# Nanobody design against an ArnR1-like winged helix-turn-helix protein

The target was an ArnR1-like winged helix-turn-helix domain-containing protein from Thermoprotei, possibly a single domain of it. The site lay mostly on its helices and extended into neighboring loops.

Target sequence: MDKRSNSISIDLNVIFRILDVISDQQPHIVNEITAKAGLSKATAVKYIPLLELLGLVEIRGRKPKRVLITEKGLRIYTEMLKLYGLLGIQVP

The binder was a 121-residue nanobody (VHH), which initially had no reliable placement on the target.

Starting sequence: QVQLQESGGGLVQAGGSLRLSCAASGRTLSNRPMGWYRQAPGKERELVATILKGDGTVYADSVRGRFTIARDNAKNTVYLQMNSLNPEDTAVYYCNAFARDSESGGIEFYWGQGTQVTVSS

Here is the predicted structure of the unmutated complex.
């Protein structure tokens, strides 16, 4: 988003899709995450730094960059699973 | 496409143990989140235990230390070992599995039909 903006538009399903790919708690490279999460490169480039800012992932600066889910990220992912599960029970 | 079949429920005395099984058929669900929920009469369905991608586990506070979730990928089966059962554990236990379409991000949840666990005092 714009660097001077006070607001950020967040698509929670995009966050969920990224966290789902990395939920095995192993390091993943960005291109792998992009492909497995079904995201455009532009979307992944915007969201991965956002997830680091929110404390949901840790980025380790090697060639290539590696993304690892944090303890907070795993807790958030688990809560999202619960929400989607409850929605699935109530919605066909 | 995917069917979940629970087994192992029944009547047990307080302090006893049961082992629930959930066999998945149709498609392999290895490495997908799978777990157990329960619903007692007049109460909301609640999470009991989940096994995540990479075999990390999550438990409800009420069962922590007494219940253990495990997965056997060769048998496409998830287990819930329930020890030190008390009457408040009486419920229908449901197996669940999560899948996601990596292209669309579509989310699918699969539920078994449930197995009754009754703990008598």

All structures and rankings came from predictions of the interface, and none was checked by experiment. Each round altered the best design up to that point, called the parent. Residues are numbered sequentially along each chain, not by an antibody scheme.

1. G56→S in CDR2 left the ranking about the same. The serine supplied a hydroxyl where glycine had no side chain, and it formed a hydrogen bond to target Q25. That polar contact brought no clear advantage, and the starting design remained the parent.

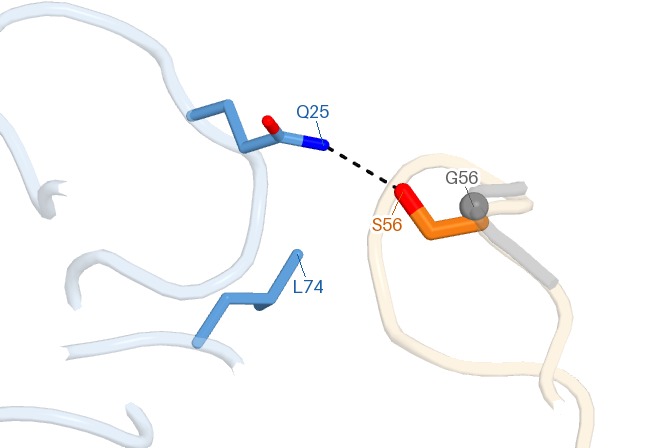
G56→S is shown with the old residue in gray, the new side chain in orange and target Q25 and L74 in blue. In every panel, a dashed line is a polar contact in that particular model; some don't hold up in repeat predictions, and the text doesn't count them.

2. With K53→P and G56→Y together in CDR2, the nanobody was predicted to bind better. It now had a defined pose: P53 rested against target S23 and D24 and made a backbone hydrogen bond to Q25, while Y56 lay on target L74. Proline may have stiffened the loop and tyrosine covered a nonpolar patch, but their contributions could not be separated. Both were carried forward.

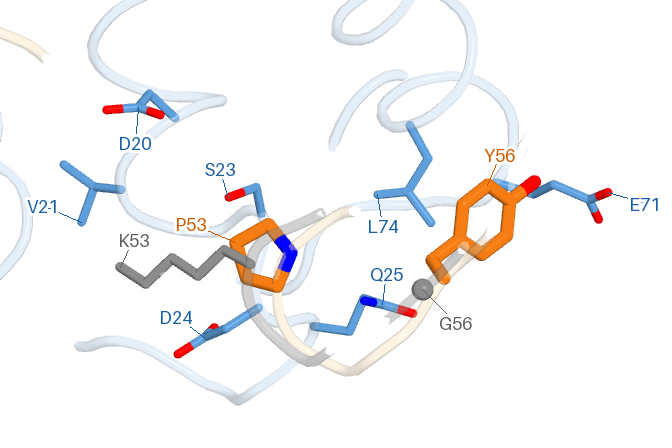
K53→P and G56→Y are shown with target residues including S23, D24, Q25 and L74.

3. P53→L ranked lower. Leucine still touched target D24 but lacked proline's contact with S23 and its backbone hydrogen bond to Q25. A new hydrogen bond from binder Y56 to target E71 did not compensate. Proline, which probably shaped this turn more suitably, was retained.

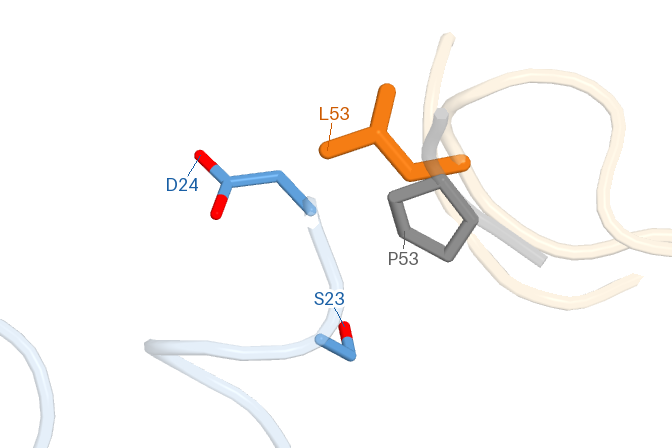
P53→L is shown beside target S23 and D24.

4. L52→E in CDR2 was computed to be highly unfavorable. Leucine had packed against target Y77, whereas the variant could not be placed reliably. The likely cause was the cost of burying a carboxylate against an aromatic surface, and the parent kept L52.

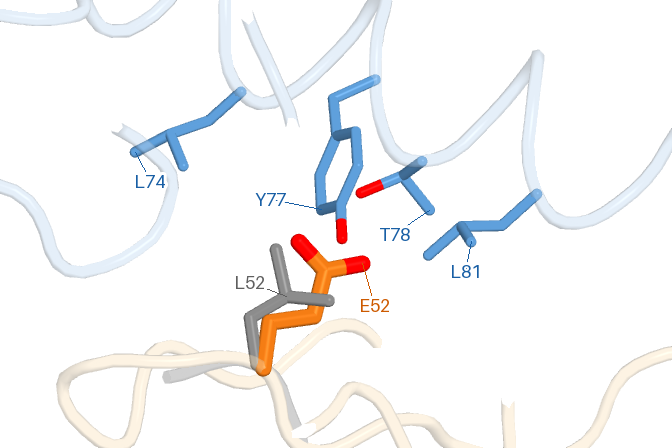
L52→E is laid onto the parent's pose, near target L74, Y77, T78 and L81.

5. After S104→D in CDR3, predicted affinity was essentially unchanged. Serine and aspartate each only grazed target R17, so the added charge yielded no salt bridge. Binder Y56 gained a hydrogen bond to target E71, but the replacement was not kept.

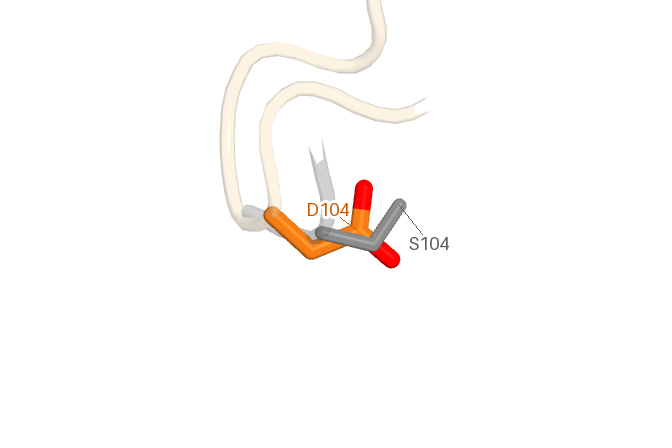
S104→D is shown with no target residue close enough to draw.

6. I107→L in CDR3 was predicted to stabilize the complex. Isoleucine had contacted target F16 and Y84; leucine instead sat against V91 and formed a backbone-to-backbone hydrogen bond with it. Binder S104 and E108 gained hydrogen bonds to target Q90, as did binder Y56 to target E71. Moving the side-chain branch away from the backbone may have helped the loop pair with the target's tail. Although binder P53 lost its contacts with target S23 and Q25, and binder R100 its salt bridge with target D20, this became the parent.

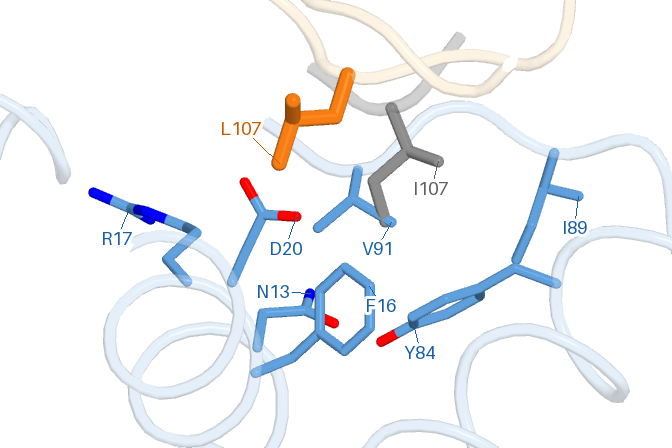
I107→L is shown among target residues including F16, Y84 and V91.

7. Y56→P in CDR2 ranked far lower and was dropped. Tyrosine had hydrogen-bonded to target E71 and covered L74, and with proline no dependable pose remained. Proline lacks both the hydroxyl and the aromatic ring, and it may also have distorted the loop.

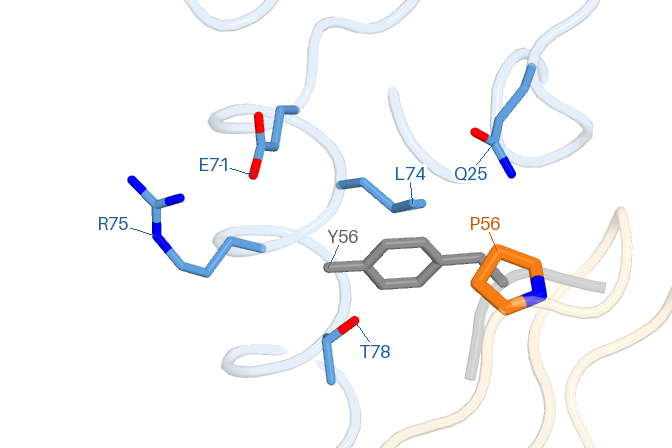
Y56→P is shown with target Q25, E71, L74, R75 and T78.

8. G54→R in CDR2 increased predicted affinity. Glycine had scarcely reached target D24 and Q25, while arginine extended along Q25 and Q26 and hydrogen-bonded to Q26. Its length and polar tip appeared to suit this loop. Binder Y37 and L52 also gained contacts with target L86 and T78, respectively, and binder P53 recovered its backbone bond to Q25. The replacement was kept.

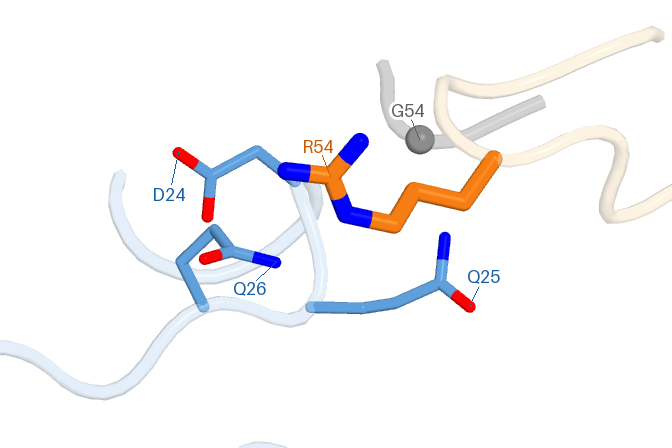
G54→R is shown next to target D24, Q25 and Q26.

9. The variant with F98→L in CDR3 ranked higher and became the parent. Both side chains packed against target F16 and L81, but with leucine, binder L107 also reached F16 and binder W111 met target G85. The smaller residue may have let its neighbors settle closer, even though binder R100 came near the similarly charged target R17.

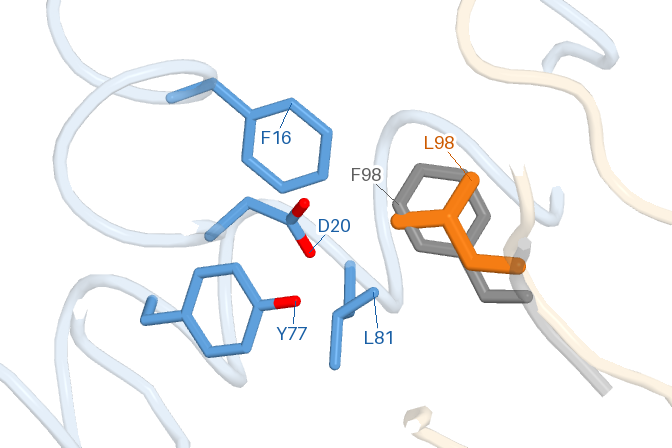
F98→L is shown with target F16, D20, Y77 and L81.

10. Combining Y56→R in CDR2 with D101→N in CDR3 sharply decreased predicted affinity. R56 formed a salt bridge with target E71 and still touched L74, but lacked tyrosine's packing on E71 and T78. N101 brushed target Q90, where aspartate had had no steady partner. Binder P53 regained target S23, but binder L52 came away from target Y77 and T78, and binder R54 lost its bond to target Q26. Lost packing may have outweighed the salt bridge, though neither replacement could be blamed alone. Both were discarded.

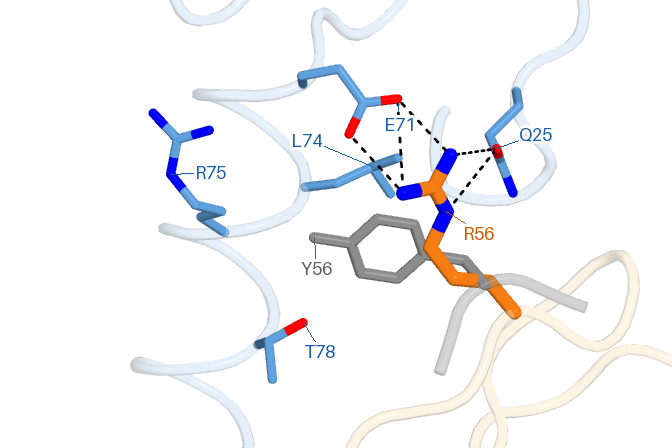
Y56→R is shown with target Q25, E71, L74, R75 and T78.

11. R54→E was predicted to destabilize the complex severely. Arginine had lain against target Q25 and hydrogen-bonded to Q26; the glutamate variant found no convincing pose. Repulsion from nearby target D24 would plausibly explain why an acid fared badly where glycine had been tolerated. R54 stayed.

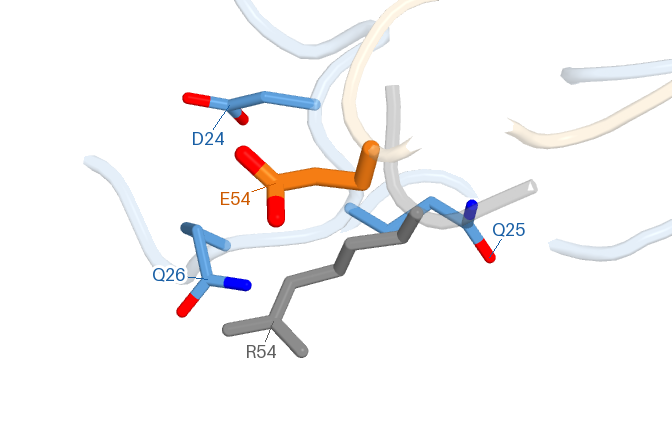
R54→E is shown beside target D24, Q25 and Q26.

12. With N31→T in CDR1 and L52→K in CDR2, the design was predicted to bind far worse. N31 had only skimmed target D24, while L52 had rested on Y77 and T78, and the variant had no reliable placement. The resemblance to round 4 suggested that position 52 tolerated neither charge, although N31→T could have contributed. Neither was kept.

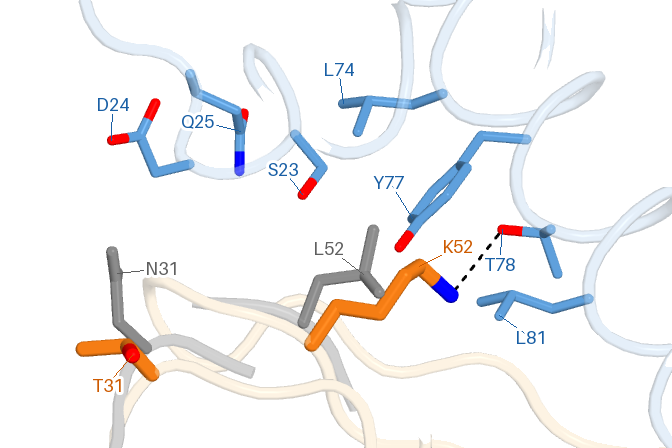
L52→K and N31→T are shown with target residues including D24, Y77 and T78.

13. L98→Y in CDR3 ranked much lower. Tyrosine preserved the contacts with target F16 and L81, but binder W111 left target G85. Binder R100 also moved away from the positive charge of target R17, which did not rescue the design. Together with round 9, this suggested that an aromatic ring was too bulky here, and leucine remained.

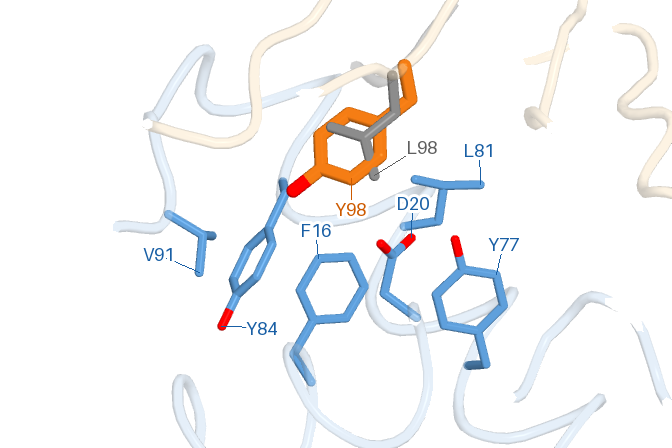
L98→Y is shown among target F16, D20, Y77, L81, Y84 and V91.

14. A99→V in CDR3 was computed to be favorable. Neither residue made steady contact with the target, so the effect was probably indirect, through loop shape. The adjacent R100 left target R17, formed a salt bridge with D20 and packed against V21. It also approached the positive target K36, and binder E108 lost its hydrogen bond to target Q90. Valine was carried forward.

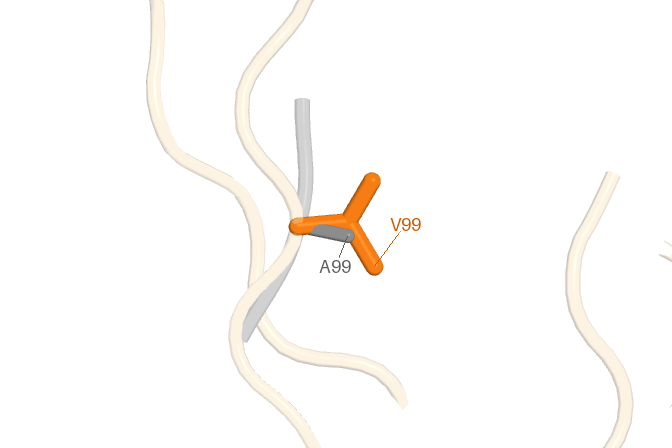
A99→V is shown without target residues, none being near enough to draw.

15. G105→D in CDR3 decreased predicted affinity. Glycine's backbone had hydrogen-bonded to target R17, whereas aspartate made no lasting contact, despite its complementary charge. Binder P33 lost target Y77, and binder R100 traded its packing on target V21 for a hydrogen bond to the K36 backbone. The turn may have depended on the flexibility of glycine, which was retained.

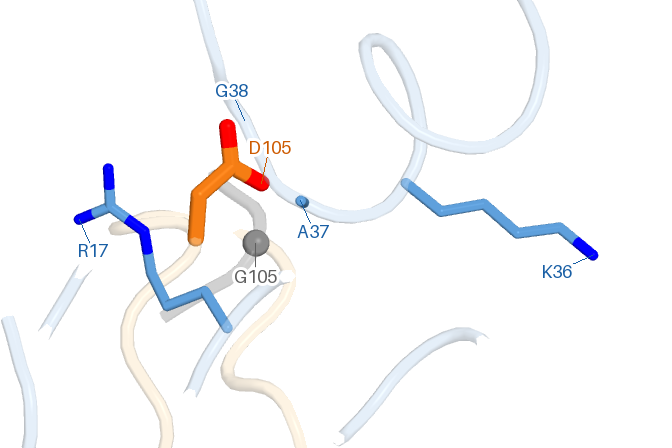
G105→D is shown near target R17, K36, A37 and G38.

16. F109→I in CDR3 was predicted to bind worse and was set aside. Phenylalanine had spanned target L81, Y84 and G85, but isoleucine reached only Y84. Binder R45 also lost target L86, while binder R100 gained packing on target K36. A nonpolar side chain apparently needed the ring's breadth to cover this patch.

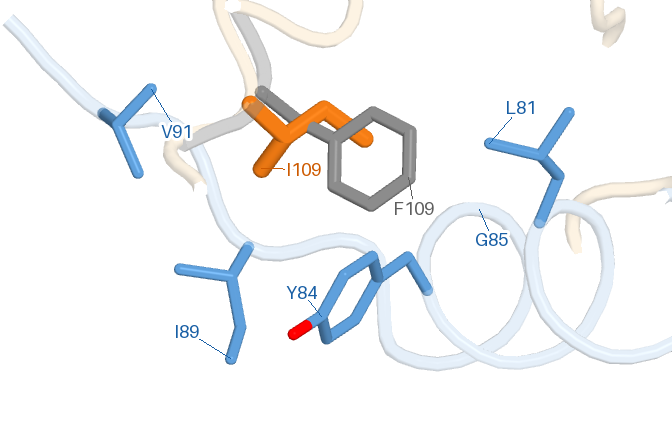
F109→I is shown with target L81, Y84, G85, I89 and V91.

17. The pair V58→D in CDR2 and L98→Y in CDR3 ranked far lower. Aspartate touched target T78, as valine had, but put a negative charge near E79. Y98 kept the packing on target F16 and L81 and added hydrogen bonds to the backbone of L81 and G85. Binder T50 took over from L52 against target T78, and binder R45 lost target L86. Because L98→Y had ranked far lower alone, the effect of V58→D remained uncertain. The parent was unchanged.

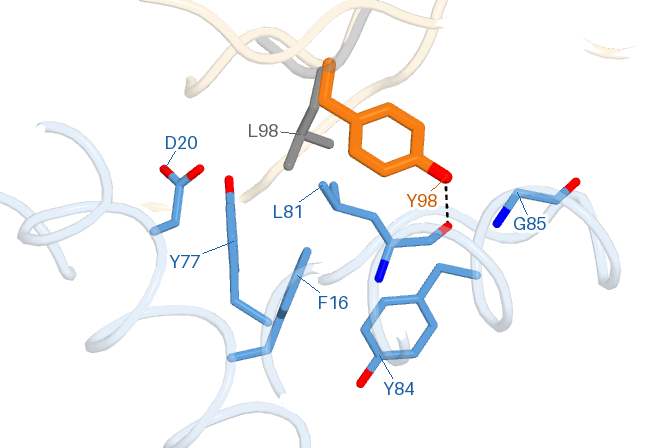
L98→Y is shown with target F16, D20, Y77, L81, Y84 and G85.

18. F109→N was computed to be strongly unfavorable and was rejected. Phenylalanine had covered target L81, Y84 and G85, and with asparagine the nanobody had no trustworthy pose. Consistent with round 16, a smaller side chain seemed costly here, and a small polar one more so.

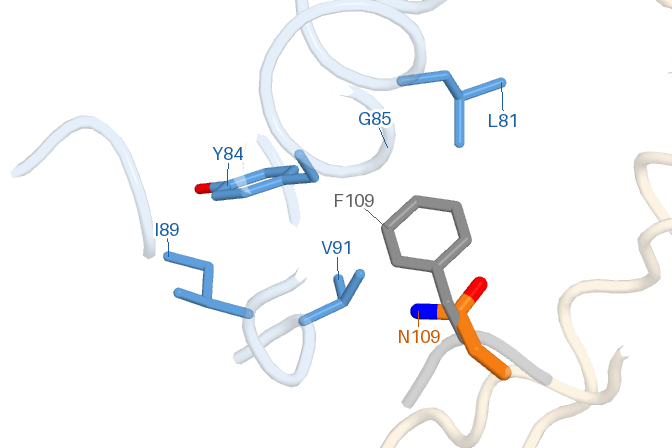
F109→N is shown beside target L81, Y84, G85, I89 and V91.

The best design came from round 14 and carried K53→P, G54→R, G56→Y, F98→L, A99→V and I107→L. It ranked far higher than the start, and its interface was predicted with confidence.

Final sequence: QVQLQESGGGLVQAGGSLRLSCAASGRTLSNRPMGWYRQAPGKERELVATILPRDYTVYADSVRGRFTIARDNAKNTVYLQMNSLNPEDTAVYYCNALVRDSESGGLEFYWGQGTQVTVSS

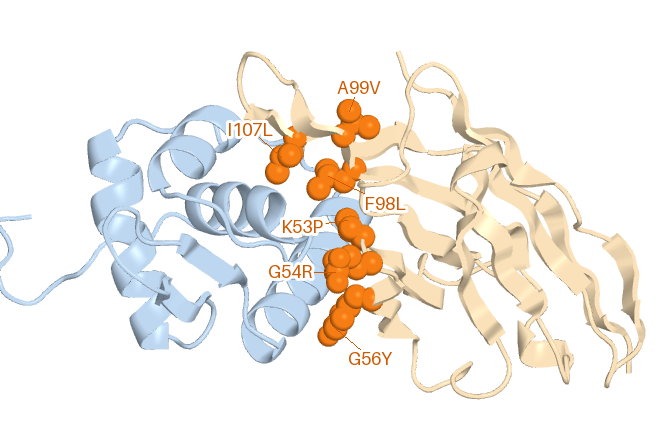
The whole final complex is shown with the target in pale blue, the binder in pale orange and the side chains that differ from the start as orange spheres.

Overall, the predictions favored a binder that covered the target's helical face with well-fitted nonpolar side chains. Binder L52 lay on target Y77 and T78, the compact L98 on F16 and L81, and the broad ring of F109 on L81, Y84 and G85. Binder L107 packed against target F16, R17 and D20 while pairing its backbone with V91. Binder P33 and V58, with framework Y37, R45, L47 and W111, extended this surface, though none was varied alone.

Around that core, the predictions favored proline at binder position 53 and arginine at 54 against the target's D24 and Q25 loop, and tyrosine at 56 against target E71 and L74. Binder R32 and R100 formed salt bridges with target D20. In CDR3, valine at 99 and glycine at 105 were preferred, probably for the loop shape they allowed.

The computed outcomes argued against charge at binder position 52, acids at 54 and 105, leucine at 53, proline at 56, aromatic bulk at 98 and smaller or polar residues at 109. They favored preserving the core packing over adding a hydrogen bond or salt bridge at its expense.